Substitutions in a nanobody designed against a TerB family protein

The target is a TerB family tellurite resistance protein from Sphingobacteriaceae.

Target sequence: MLKRDSLTAQMQQLSHTLAKVKRLIIEDHEPKALEEVIYTLEHYYGTSQKALVAISTDVFMDQIREQAYKAEELNMLAAFLDELAGLNDDEETRKNLWAKVIALYDFIEEEFQTLSFDHIARRNILVRALGME

Starting nanobody, numbered sequentially along the chain: ELQLVESGGGLVQAGGSLTVSCAASGFTSRSASLGWSRQAPGKERELVAGILGNGDTLYADTVKGRFTISRDNAKNTLYLQMNSLKPEDTAMYYCARFRLSGSIEYYEIHYWGQGTQVTVSG

Structure prediction before any mutation:
Amino acid sequence: MLKRDSLTAQMQQLSHTLAKVKRLIIEDHEPKALEEVIYTLEHYYGTSQKALVAISTDVFMDQIREQAYKAEELNMLAAFLDELAGLNDDEETRKNLWAKVIALYDFIEEEFQTLSFDHIARRNILVRALGME
Amino acid sequence: ELQLVESGGGLVQAGGSLTVSCAASGFTSRSASLGWSRQAPGKERELVAGILGNGDTLYADTVKGRFTISRDNAKNTLYLQMNSLKPEDTAMYYCARFRLSGSIEYYEIHYWGQGTQVTVSG
């Protein structure tokens, strides 16, 4: 019998993977952490670092709107993009990915009528980093 | 596993120069972001200089133009050359494995050594 994971089970798996990524980074296993992030982006979200940096934030958000993701899925996507940015040494790549994280936070707040103190705090840090003060 | 051992601290007069060193082991040093943090009595620890795995450098505004970070990959050694030292630079200096979380003001430090004391008199 084929078993389809519920959204809850899928989000639990993504949360477990994100925790693993954070632990690998702390343990100085960044290449392995990067592999986990890339695998998740490709296999759950159908994207890659190359694809992401090749498009503007506006085009990215148009693609997001077409996918009809739930709020939890977008929360996890933002978290994985943020980790991906932190794993990149190239400043332009980090800023490109962080701009997409900001856009996701804004979209989640507006589309789902939700406020998150964590998103607000992180958004403020990223806005400063991008010089958007 | 990961070891960071600082040396080269000491007493120096204001306006003077000092170089501190960090012997790093247990990393692939080319790919590790390493830096220098400092903590003065009664102050929070701050990252003052960093060198990323790709060789890009970054500096806190308080030390920009006076401090230079460098890395010798052959020796697995990180250096901080400190020029035009001020009494305000007095602190324990720690070699650090770090990750940017935004800018030089927003970072995570995952490993650090025992530190080396730099005291600037005058």

All structures and binding effects described here are computed predictions; none has been measured.

The first variant carries p.Ser33His in the nanobody's CDR1 loop, and its predicted binding is much weaker than that of the starting sequence, which serves as the working design. Ser33 only grazes Asp89 in a target loop. The bulkier, rigid histidine ring may fit poorly here, but the variant cannot be placed reliably on the target, so its contacts are unknown.

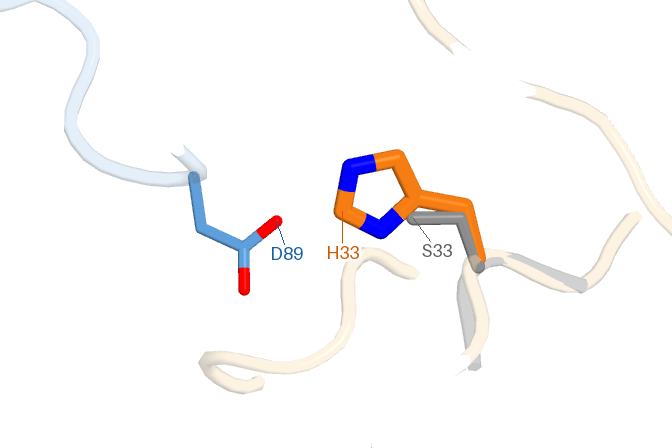
Close-up of p.Ser33His laid onto the earlier pose, with the old side chain gray, the new one orange and target Asp89 blue. Dashes in these pictures mark polar contacts in a single prediction; the text counts only contacts that most of the models share.

With p.His110Met in CDR3, computed binding goes down sharply. His110 rests against Ile25 and Ile26 of a target helix. Methionine could in principle suit these hydrophobic partners, yet no dependable complex emerges, suggesting that the ring's shape or polarity matters.

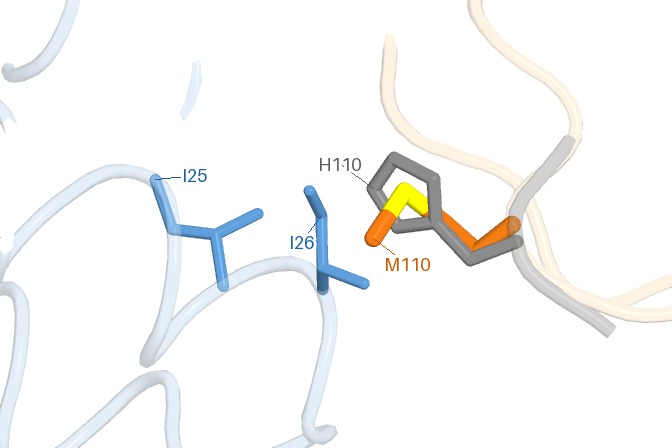
The p.His110Met substitution, overlaid on the earlier pose beside target Ile25 and Ile26.

Combining p.Ser33Lys with p.His110Asp is strongly disfavored by the calculation. The binding geometry becomes uncertain. Aspartate would put a charge against the target isoleucines that His110 covers, a plausible cost, but this variant cannot separate the effects of its two substitutions.

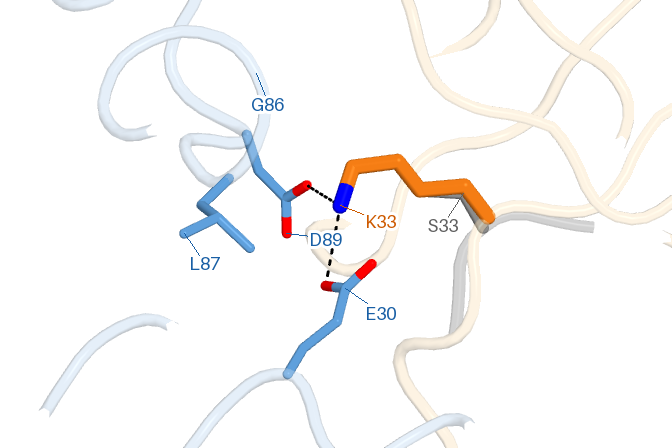
The p.Ser33Lys substitution with target Glu30, Gly86, Leu87 and Asp89.

For p.Gly102Ala in CDR3, the predicted effect is large and negative. Gly102 brushes target Trp98 and Ala129, while the alanine variant has no trustworthy placement. There may be little room for a side chain, or the loop may need a backbone conformation that only glycine adopts easily.

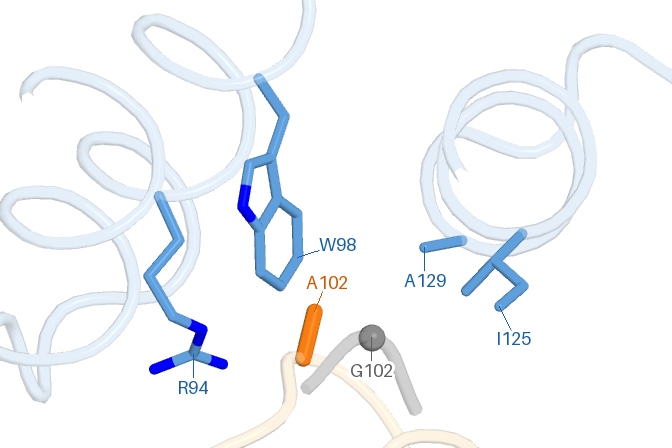
The p.Gly102Ala substitution on the earlier pose, among target Arg94, Trp98, Ile125 and Ala129.

The CDR3 pair p.Tyr106His and p.Tyr111Thr is computed to be highly unfavorable. In the working design, Tyr106 lies against target Ile125, and Tyr111 hydrogen-bonds to the backbone of target Ile26. The smaller replacements might fall short of these partners, but without a reliable complex neither can be singled out.

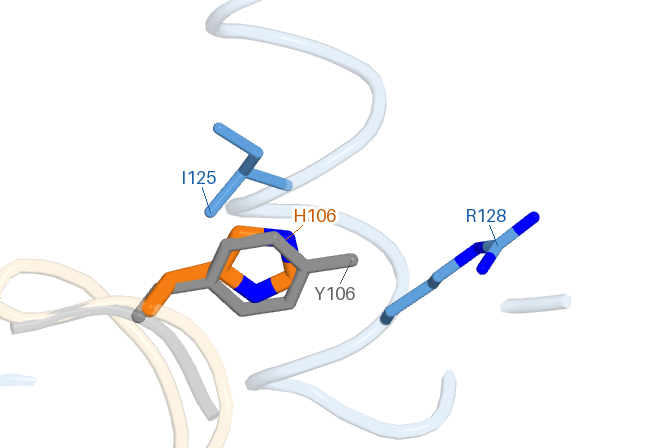
The p.Tyr106His substitution with target Ile125 and Arg128.

In CDR2, p.Leu52Asn makes predicted binding much weaker. Leu52 sits against target Asp89. Asparagine could hydrogen-bond to an aspartate, but the variant finds no well-defined binding mode, so leucine's nonpolar bulk may be what this position needs.

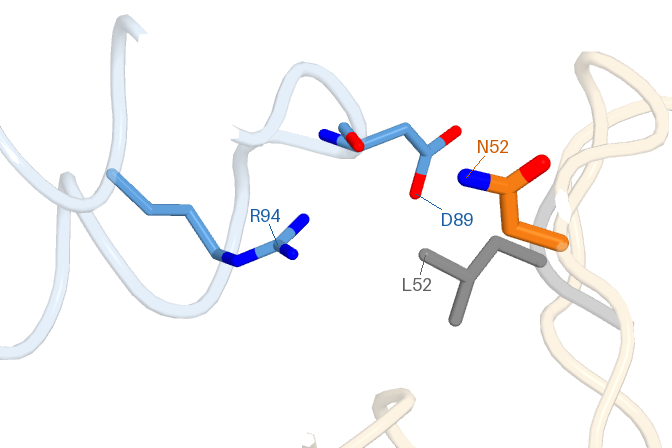
The p.Leu52Asn substitution, superimposed on the earlier pose near target Asp89 and Arg94.

When p.Leu100Asp accompanies p.His110Met in CDR3, computed binding goes down steeply. Leu100 makes only glancing contact with target Gly86 and Arg94, and the variant's own contacts cannot be assigned. Because p.His110Met is strongly disfavored alone, the result says little about aspartate at position 100.

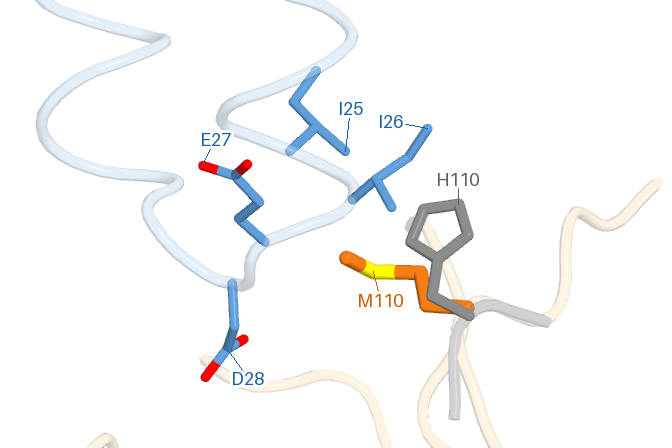
The p.His110Met substitution on the earlier pose, with target Ile25, Ile26, Glu27 and Asp28.

Another CDR3 pair, p.Ser101Leu and p.His110Phe, has a strongly negative predicted effect. Ser101 hydrogen-bonds to target Arg122 through both its backbone and its hydroxyl, and leucine lacks that hydroxyl. Phenylalanine keeps a ring at position 110, though a larger one without polar atoms. Either change could be responsible, and the modelled complex is too uncertain to tell.

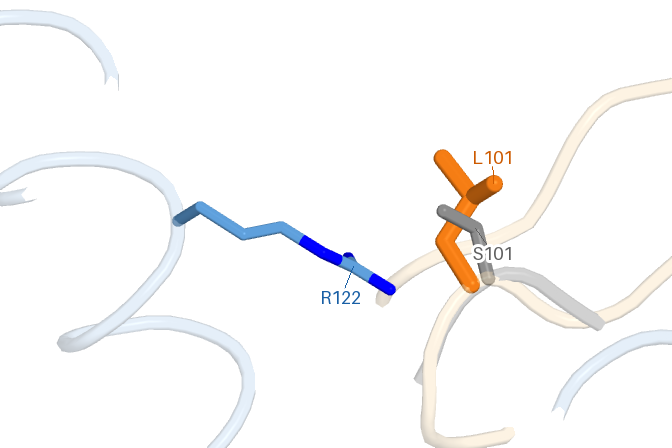
The p.Ser101Leu substitution, overlaid on the earlier pose next to target Arg122.

The CDR1 substitution p.Gly26His leaves predicted binding essentially unchanged. Neither glycine nor histidine makes a lasting contact with the target here. Elsewhere, nanobody Leu52 loses its packing against target Asp89, with no evident net cost. The starting sequence remains the working design.

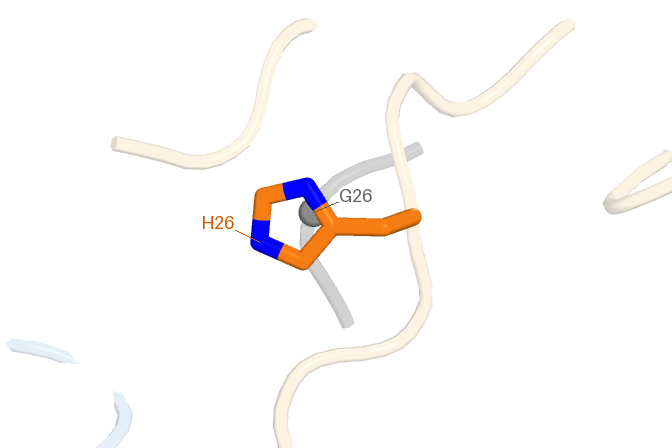
The p.Gly26His substitution, with no target residue near enough to draw.

With p.Ser101Arg in CDR3, predicted binding is stronger. Arg101 gives up serine's side-chain hydrogen bond to target Arg122 but keeps the backbone one, packs against that residue and forms a salt bridge with target Asp82. The new ion pair and packing appear to outweigh the repulsion between neighboring arginines. This variant becomes the working design.

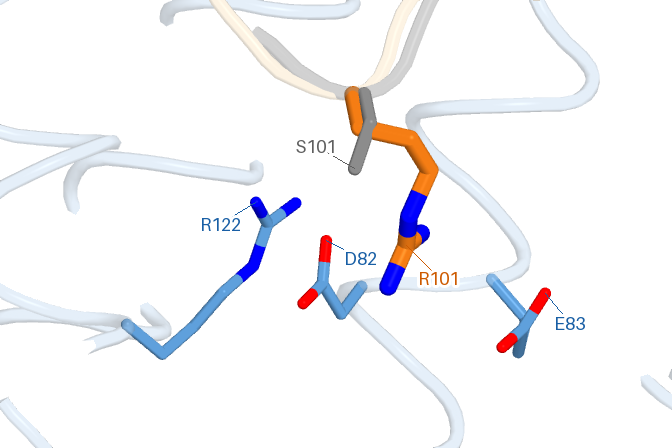
The p.Ser101Arg substitution with target Asp82, Glu83 and Arg122.

On this background, p.Ser33Lys is strongly favored by the calculation. Where serine scarcely reached target Asp89, lysine forms salt bridges with both Asp89 and Glu30. A long, flexible, positively charged side chain seems well matched to this acidic spot, unlike the shorter and mostly neutral histidine. The result also points to p.His110Asp as the likely liability in the earlier pair, although the backgrounds differ.

Other contacts shift as well. Nanobody Arg97 trades its salt bridge with target Glu30 for packing against Asp28 and a hydrogen bond to the Ile26 backbone, and nanobody Leu100 settles against target Arg94. Nanobody Asn54 and Tyr111 lose their hydrogen bonds to the target backbone at Asp89 and Ile26, respectively. Lys33 joins Arg101 in the working design.

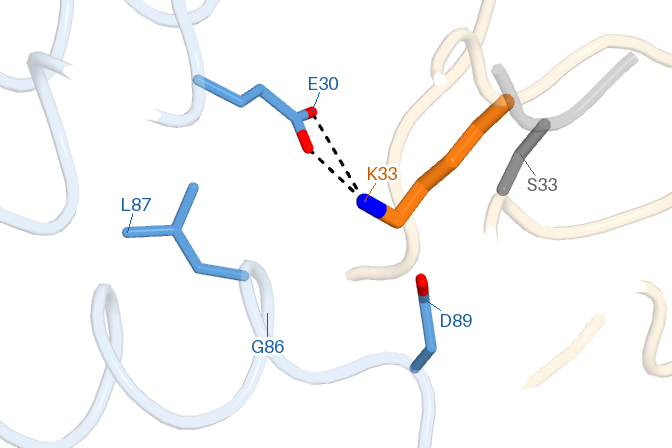
The p.Ser33Lys substitution among target Glu30, Gly86, Leu87 and Asp89.

Adding p.Thr28Leu and p.Ser31Asn in CDR1 makes computed binding go up. Neither original residue has a persistent target contact. Now Leu28 lightly touches target Asp28, Asn31 rests on target Pro31, and the neighboring nanobody Phe27 gains packing against target His29. The benefit plausibly comes from a broader CDR1 contact surface, though this variant cannot divide the credit. Both substitutions are carried forward.

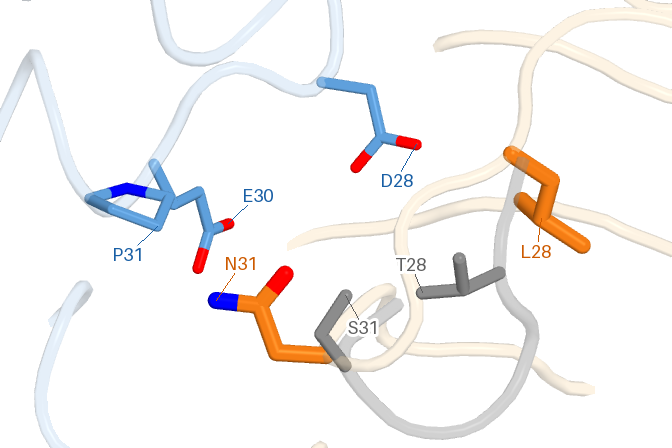
The p.Thr28Leu and p.Ser31Asn substitutions with target Asp28, Glu30 and Pro31.

The reversion p.Leu28Thr, with Asn31 retained, is computed to be unfavorable. Threonine grazes target Asp28 much as leucine does, but nanobody Phe27 no longer packs against that aspartate. Leu28 thus contributes in its own right, perhaps by helping to position its neighbor, and it stays in the working design.

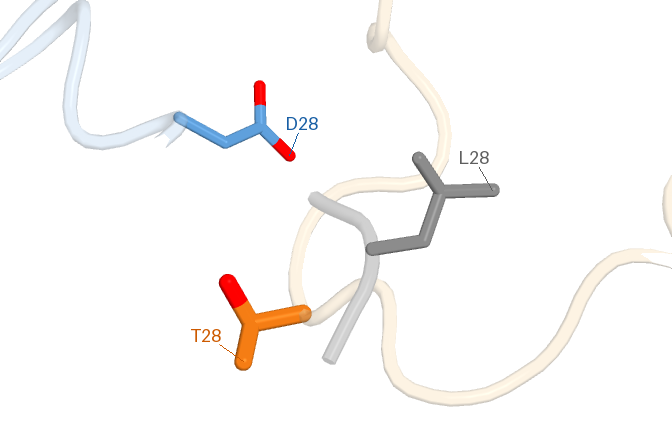
The p.Leu28Thr substitution beside target Asp28.

In CDR3, p.Gly102Glu gives far weaker predicted binding. Glutamate packs against target Ile125 and Ala129, where glycine only skimmed the surface, while nanobody Tyr106 loses the packing it has by now gained with target Arg128 and Ala129. The new side chain seems to crowd the tyrosine and bring a charge onto a nonpolar patch. Together with the alanine result, this suggests little tolerance for a side chain here, and Gly102 is kept.

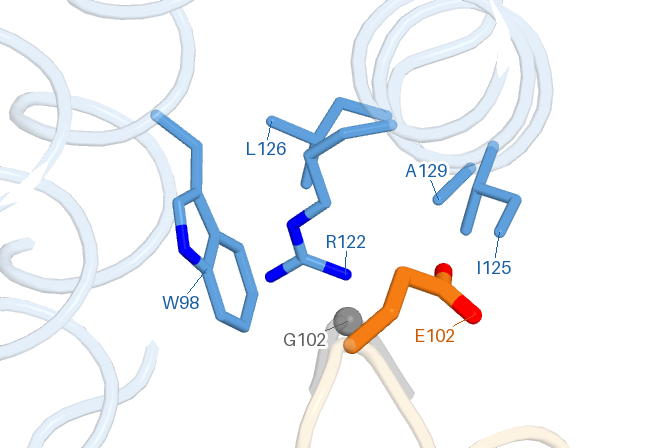
The p.Gly102Glu substitution with target Trp98, Arg122, Ile125, Leu126 and Ala129.

For p.Leu28His in CDR1, the predicted effect is negative. Histidine engages the target more than leucine does, packing against Asp28 and His29 and hydrogen-bonding to Asp28 through its backbone. However, nanobody Phe27 loses its packing with target His29, and nanobody Ser29 loses a side-chain hydrogen bond to target Asp28. As with threonine, the cost seems to fall on neighboring residues. The working design keeps Leu28.

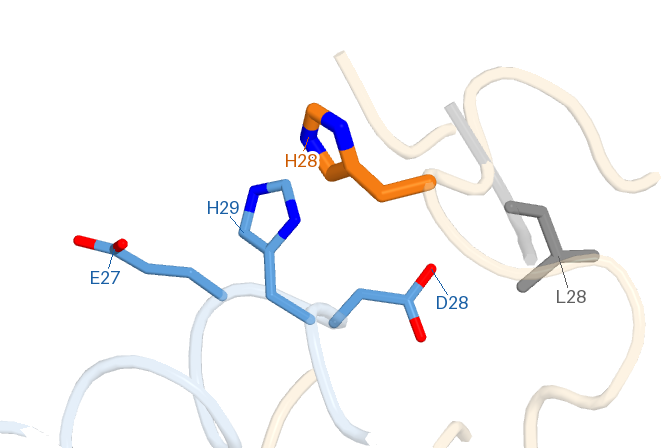
The p.Leu28His substitution, with the old nanobody laid onto the new pose near target Glu27, Asp28 and His29.

Together, p.Ser29Leu in CDR1 and p.Arg101Asp in CDR3 are heavily disfavored by the calculation. No reliable complex is obtained, so any explanation rests on the old contacts. Leucine cannot reproduce the hydrogen bond from the Ser29 hydroxyl to target Asp28. Aspartate at position 101 might attract target Arg122, but it would repel Asp82, the salt-bridge partner of Arg101. The two effects cannot be separated, and neither substitution is kept.

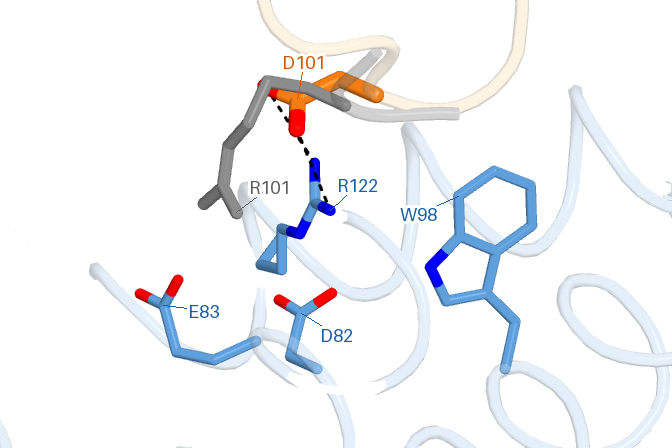
The p.Arg101Asp substitution with target Asp82, Glu83, Trp98 and Arg122.

The best design of the series carries p.Thr28Leu, p.Ser31Asn, p.Ser33Lys and p.Ser101Arg. Its predicted binding is much stronger than that of the starting nanobody, and its interface is modelled with confidence.

Final sequence: ELQLVESGGGLVQAGGSLTVSCAASGFLSRNAKLGWSRQAPGKERELVAGILGNGDTLYADTVKGRFTISRDNAKNTLYLQMNSLKPEDTAMYYCARFRLRGSIEYYEIHYWGQGTQVTVSG

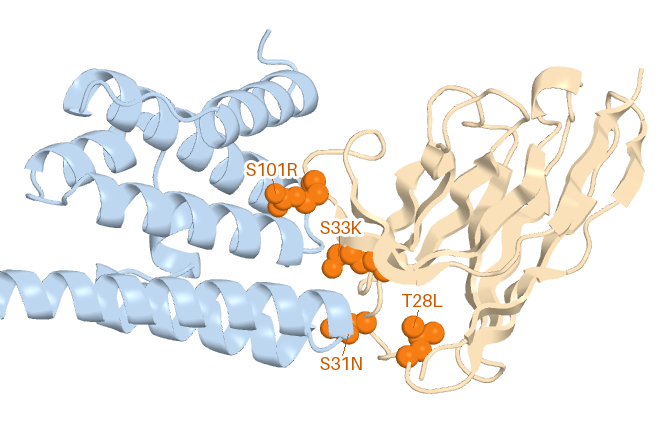
The whole final complex, with the target pale blue, the nanobody pale orange and the side chains that differ from the start as orange spheres.

Against this target, the predictions favor long, positively charged side chains that reach its acidic residues. Lys33 pairs with target Glu30 and Asp89, and Arg101 with target Asp82, each supported by a single substitution. Arg99, which is never varied, pairs with target Glu83. Around these charges, the favored design keeps rings against the target's helices: His110 on Ile25 and Ile26, and Tyr106 on Ile125, Arg128 and Ala129.

In CDR1, the predictions favor leucine at position 28, while Phe27, Ser29 and Asn31 supply packing and hydrogen bonds along the target stretch from Asp28 to Pro31. In CDR2, Leu52 and the backbone of Gly53 and Asn54 meet target Asp89. The calculations argue against adding a side chain at Gly102, and against histidine at 33, asparagine at 52 or methionine at 110. They also disfavor substitutions such as His28 and Glu102, which gain contacts of their own while nearby residues lose theirs.